Q: Which surface of the target, a VOC family protein from Cellulosimicrobium, does this nanobody cover?

Target: MTMSVDVVTIDTTDVAVLSAWWAEQTGSRVRPGATTSFAMIDDASGVRIGFRYVADPTPGKNRAHLDLVTDDYEAESVRLQAAGATLVGRYVVDHYAWSTFTDPEGNEFCLSARRD

Starting nanobody: QVQLQESGGGLVQAGGSLRLSCAASGTTSNINYMGWYRQAPGKEREFVATILSNGYPIYADSVKGRFTISRDNAKNTVYLQMNSLKPEDTAVYYCAVLVRRSATSRVFNRYWGQGTQVTVSS

Modelled complex:
């Protein structure tokens, strides 16, 4: 008997703002029943992302981050910056390219082209 | 310390418009985003709209297409243009700002205004 990932939860000082921002970037909606303490979204692949209020989130670089894929990597990189994500860097290894961004609360995440 | 002063509330007929303003004063150099929440009688305070420092707006679903948020960074002022108002928009509207504890901190303090009443009659 084993376990599986059900929800990836992000701590935040503003559940409504951060959940709405991520819902917009992933083309999803905040689930009904959101409160000031917790909200959830589903991305297109069915992965659940939760947002939990904390008054004092851990400072510095997040120790775990999301890796997202998109159909038009260059266009999505431009769109994310216009949406208030901050580009940290762009990387290429063996013909694979990805970018690292921070969300509006400074959580790092990566974006790459969907393979296949 | 940040102080917030809201203005622009009032009574308006359904379908009408109001424009709210909120000016931030005090230690304002580290303001991250500014926004609006509202609270109707007997209900919990709910998110309405926020605007990031680069001008990107985020709206609650219930106000999308009717409300427009904007900010003037030089004046540390946020505005909420409320069009096509409905009786269910009746609430006390609160300005809120998130301020970084330092220029490089990822930890924020939130400050609230005292609120301004918006009443939409049918």
């Amino acid at each position: 008997m084993t376990m599986s990932v059900d929800v990836v939860t992000i701590d935040t000082t503003d559940v409504a703002v951060l959940s709405a921002w991520w819902a917009e970037q992933t083309g999803s909606r905040v689930r009904p029943g959101a409160t000031t303490s917790f909200a959830m979204i589903d991305d297109a692949s069915g992965v659940r992302i939760g947002f939990r209020y904390v008054a004092d989130p851990t400072p510095g670089k997040n120790r775990a981050h999301l890796d997202l894929v998109t159909d038009d990597y260059e266009a999505e990189s431009v769109r994310l910056q216009a949406a208030g994500a901050t580009l940290v860097g762009r990387y290429v290894v063996d013909h694979y390219a990805w970018s690292t961004f921070t969300d509006p609360e400074g959580n790092e995440f990566c974006l790459s082209a969907r393979r296949d | 310390q940040v102080q917030l002063q809201e203005s622009g509330g009032g009574l308006v007929q359904a379908g009408g418009s109001l424009r709210l303003s909120c000016a931030a004063s005090g230690t304002t150099s580290n303001i991250n985003y500014m926004g609006w929440y509202r609270q109707a009688p007997g209900k919990e305070r709910e998110f309405v709209a926020t605007i990031l420092s680069n001008g990107y707006p985020i709206y609650a679903d219930s106000v999308k297409g009717r409300f427009t948020i904007s900010r003037d960074n030089a004046k540390n002022t946020v505005y909420l243009q409320m069009n096509s108002l409905k009786p269910e928009d009746t609430a006390v509207y609160y300005c809120a700002v998130l301020v970084r504890r330092s220029a490089t901190s990822r930890v924020f303090n939130r400050y609230w205004g005292q609120g301004t009443q918006v009443t939409v009659s049918s």

A: It covers the target helix bearing Val17, Trp21 and Glu24, along with nearby loops bearing Asp14, Gly60 and Pro104. Numbering runs sequentially along each chain, not by an antibody scheme. Every structure and effect on binding here is computed, not measured. Each mutant is compared with the parent, the best design so far.

Q: How does Y56F/L98R/R101H affect affinity?

A: Predicted affinity decreases. Without its hydroxyl, binder position 56 in CDR2 loses hydrogen bonds to target Glu24 and Gln25, while His101 in CDR3 gives up a salt bridge to target Asp56. New salt bridges, from binder Arg98 to target Asp14 and binder Lys64 to target Glu24, apparently cannot compensate.

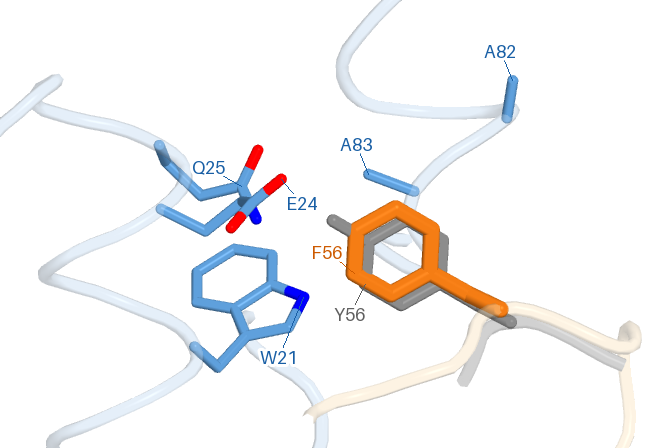
Y56F near target Trp21, Glu24 and Gln25, with the old side chain gray, the new one orange and target residues blue. Only one of the repeated predictions is pictured each time, with dashes for its possible hydrogen bonds; the text goes by what most predictions agree on, which may be fewer bonds.

Q: Would R106S/R110N make a poorer binder?

A: Yes, a poorer one is predicted. In CDR3, Ser106 keeps a hydrogen bond to the target's Gly60 backbone but loses Gly106. Binder Asn110 only grazes target Thr13, lacking the charge that paired arginine with target Asp14. Either loss could matter.

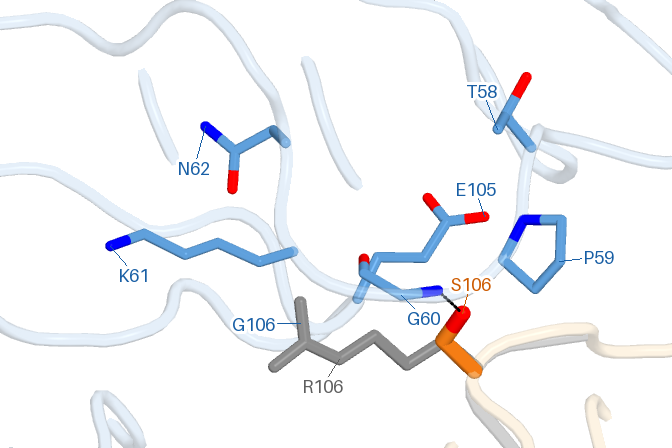
R106S near target Gly60 and Gly106.

Q: Does the L52T mutant bind more tightly than the parent?

A: No, predicted binding is far weaker. Leu52 in CDR2 rests against target Pro104, and the mutant cannot be placed reliably. The shorter, more polar threonine probably fails to maintain that hydrophobic contact.

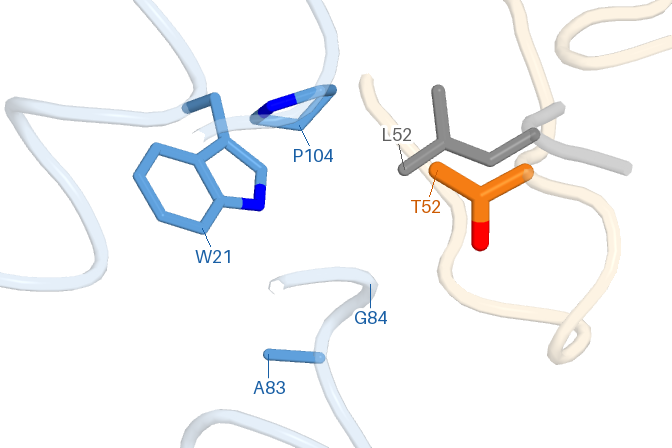
L52T near target Trp21 and Pro104.

Q: Does I58V/R110Y leave binding better or worse?

A: Far worse in the prediction, with no dependable pose. Valine may reach target Ala20 and Trp21 less well than binder Ile58, and tyrosine cannot replace the salt bridge to target Asp14.

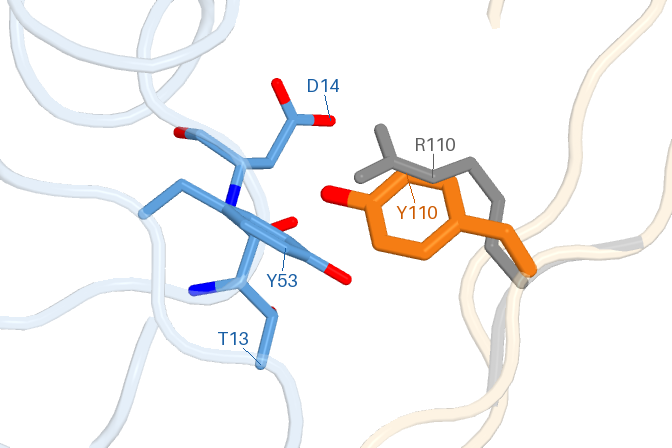
R110Y, laid onto the parent's pose, near target Thr13 and Asp14.

Q: Is the effect of L52S positive, negative or null?

A: The computed effect is strongly negative, and the placement is uncertain. Serine, like threonine, is small and polar, reinforcing the inference that target Pro104 needs a larger hydrophobic partner.

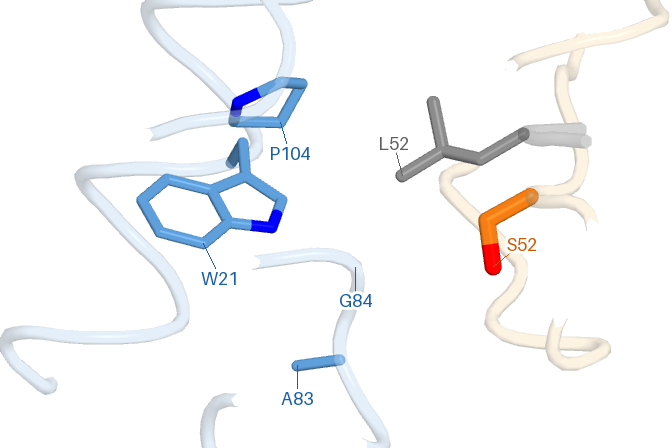
L52S near target Trp21 and Pro104.

Q: What does T50F/R106Y/F108K do to affinity?

A: Modelled affinity falls. Binder Phe50 still meets target Val17, as threonine did, but binder Tyr106 loses arginine's hydrogen bonds to the target backbone. Binder Lys108 only brushes target Glu105, where phenylalanine packed. No single swap can be blamed.

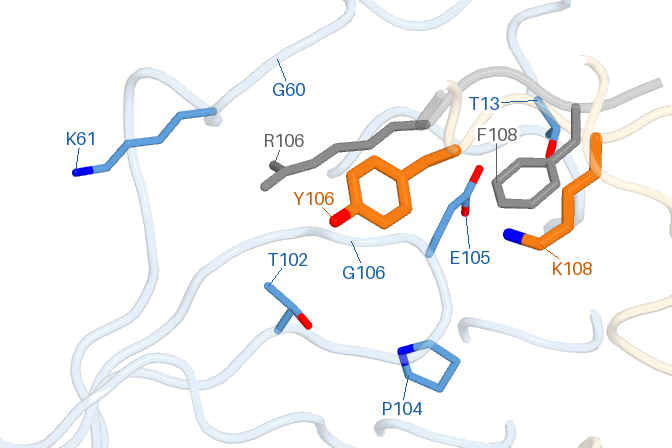
R106Y/F108K near target Gly60, Glu105 and Gly106.

Q: Suppose N54G/Y56M/I58V is present. Is the binder poorer?

A: Yes, it is predicted to be much poorer, with no clear binding mode. Binder Asn54 has little contact to lose, but the other swaps remove an aromatic ring and shorten a side chain beside target Trp21, plausibly loosening CDR2's hold on the helix.

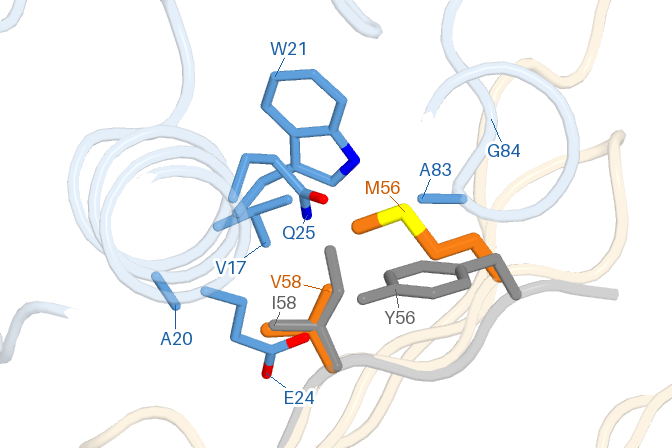
Y56M/I58V, laid onto the parent's pose, near target Ala20, Trp21 and Glu24.

Q: Does Y56D bind more tightly than the parent?

A: No, computed binding is far weaker, and no reliable pose emerges. Aspartate removes the ring lying against target Trp21 and Ala83, and its charge may repel target Glu24.

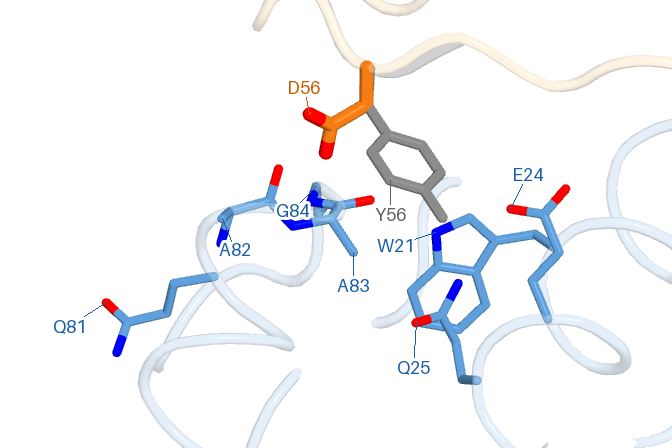
Y56D, laid onto the parent's pose, near target Trp21, Glu24 and Ala83.

Q: Is binding better or worse with N32I/R110H?

A: Worse, by prediction. Position 32 in CDR1 skims target Pro104 either way. Binder His110 hydrogen-bonds to target Asp14 but loses the salt bridge, so a mostly neutral histidine may be a poor substitute for arginine, though that swap is not isolated.

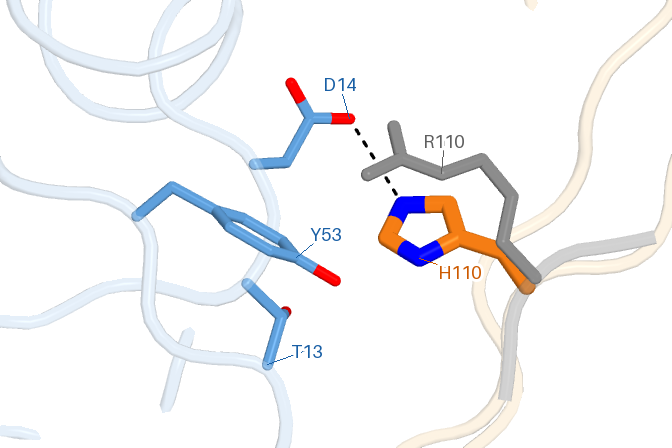
R110H near target Thr13 and Asp14.

Q: Is Y56W positive, negative or null for affinity?

A: Strongly negative in the model, leaving the pose unresolved. Aromatic character alone seems insufficient: tryptophan is bulkier and lacks the hydroxyl that tyrosine offers target Glu24 and Gln25.

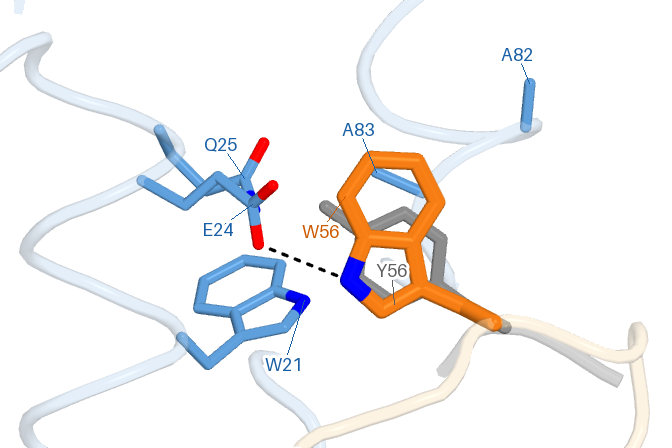
Y56W near target Trp21, Glu24 and Gln25.

Q: How does affinity respond to Y56M/F108S?

A: Predicted affinity drops sharply, without a trustworthy pose. The binder loses aromatic rings against target Trp21 and Glu105, which probably weakens separate patches at once.

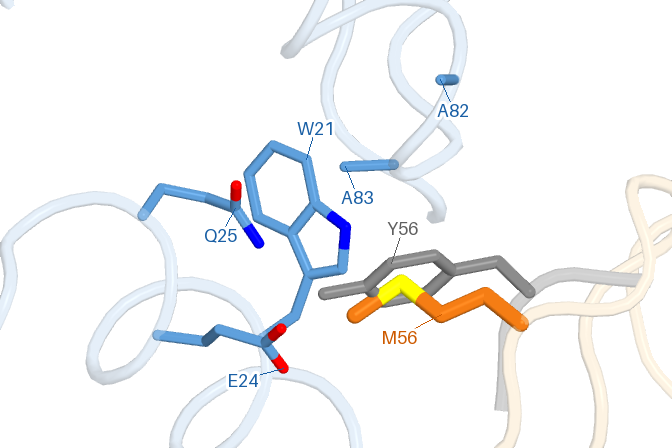
Y56M near target Trp21, Gln25 and Ala83.

Q: Would I58L/N109D/R110K give a poorer binder?

A: No, a better one is predicted, and it replaces the starting design as parent. Binder Leu58 keeps target Ala20 and Trp21 and also reaches Glu24. Binder Lys110 retains just the salt bridge to target Asp14, and position 109 still has no lasting contact. Leucine's fit may help, even as binder Tyr56 loses its bond to target Gln25, but the swaps' effects cannot be separated.

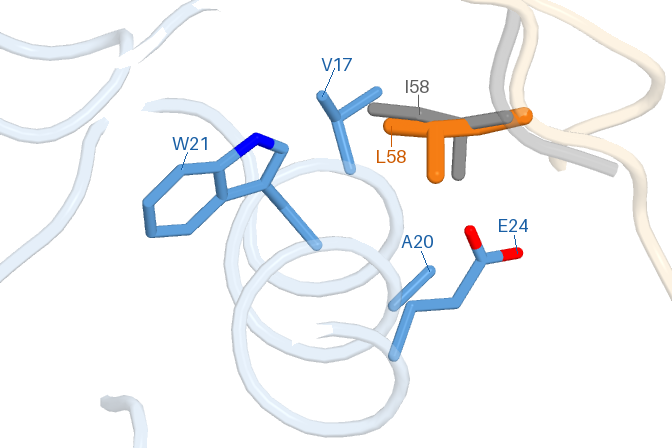
I58L near target Ala20, Trp21 and Glu24.

Q: Does T50E/L98Y bind more tightly than this new parent?

A: No, modelled binding is much weaker, with no settled placement. Glutamate puts a charge where binder Thr50 touches hydrophobic target Val17. Tyrosine may crowd target Thr13 and Glu105, which binder Leu98 only grazes.

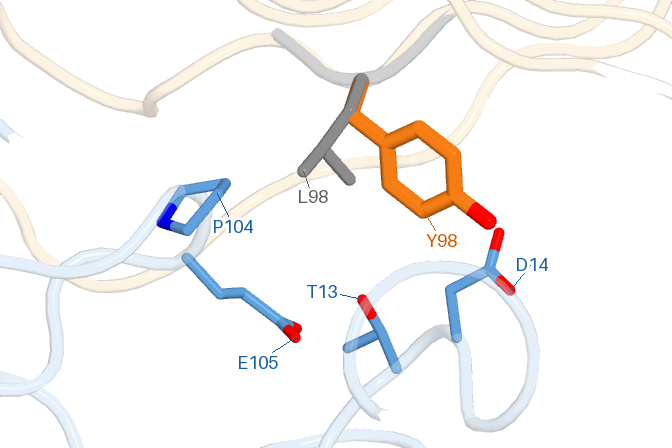
L98Y, laid onto the parent's pose, near target Thr13 and Glu105.

Q: Does Y33K/Y56K/V107A leave binding better or worse?

A: The prediction is far worse, and the pose uncertain. Lysines replace the tyrosines against target Val17 and Trp21, while alanine trims the side chain touching target Pro59. Lost hydrophobic packing is a likely cause.

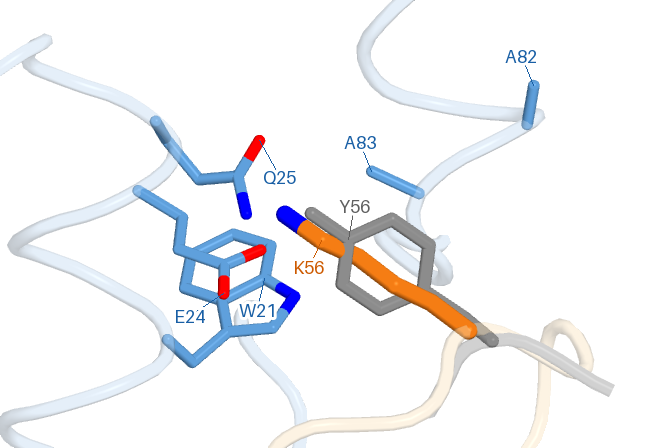
Y56K, laid onto the parent's pose, near target Trp21 and Glu24.

Q: Is the effect of L98N positive, negative or null?

A: The predicted effect is positive, so the parent gains Asn98. Like leucine, it only brushes target Thr13, so its own contacts do not explain the gain. The benefit may be indirect: binder Tyr33 now hydrogen-bonds to target Glu105 and binder Tyr56 regains target Gln25, although binder Asp61 loses a salt bridge to target Arg29.

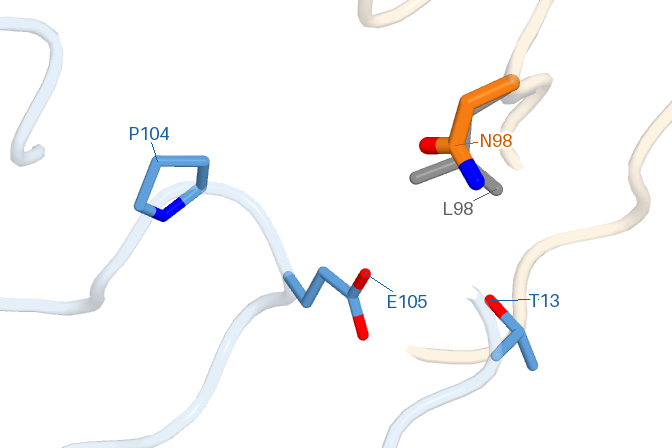
L98N near target Thr13, Pro104 and Glu105.

Q: What is the effect of N32Y/F108M on affinity?

A: Computed affinity increases, and both swaps stay. Binder Tyr32 lies against target Pro104, replacing the parent's hydrogen bond to that backbone, while binder Met108 touches target Glu105 more lightly than phenylalanine. Elsewhere, binder Tyr33 also reaches Pro104, and binder Lys64 pairs with target Glu24 as Tyr56 loses its hydrogen bond there. Aromatic rings suit proline, which may contribute, but neither swap appears alone.

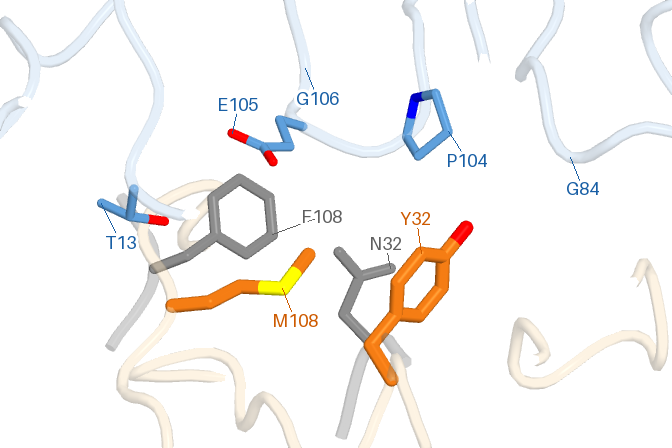
N32Y/F108M near target Pro104 and Glu105.

Q: Which design is best overall?

A: The one carrying N32Y/I58L/L98N/F108M/N109D/R110K. It is predicted to bind far better than the start, and its interface is modelled with confidence.

Final nanobody: QVQLQESGGGLVQAGGSLRLSCAASGTTSNIYYMGWYRQAPGKEREFVATILSNGYPLYADSVKGRFTISRDNAKNTVYLQMNSLKPEDTAVYYCAVNVRRSATSRVMDKYWGQGTQVTVSS

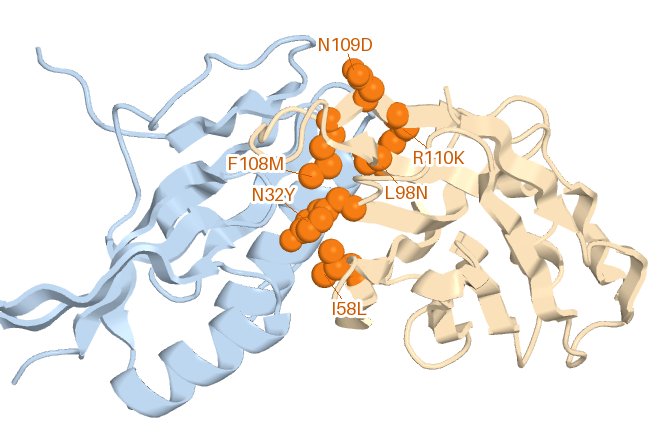
The final complex, with the target pale blue, the binder pale orange and side chains that differ from the start as orange spheres.

Q: What does this target want from a binder?

A: The predictions most clearly favor binder Tyr56, with its ring against target Trp21 and Ala83 and its hydroxyl toward Gln25, and hydrophobic binder Leu52 against target Pro104. Every single swap tried at those positions fares far worse. At binder position 98, a single swap favors small, polar asparagine over leucine.

Combined swaps give softer evidence for a positive charge at binder position 110 facing target Asp14, leucine at 58 on the helix, tyrosines at 32 and 33 around target Pro104, and arginines at 101 and 106 reaching target Asp56 and the Gly60 backbone. The predictions argue against small polar residues at binder position 52, replacing Tyr56, removing the charge at 110, or introducing charges beside target Val17 and Trp21.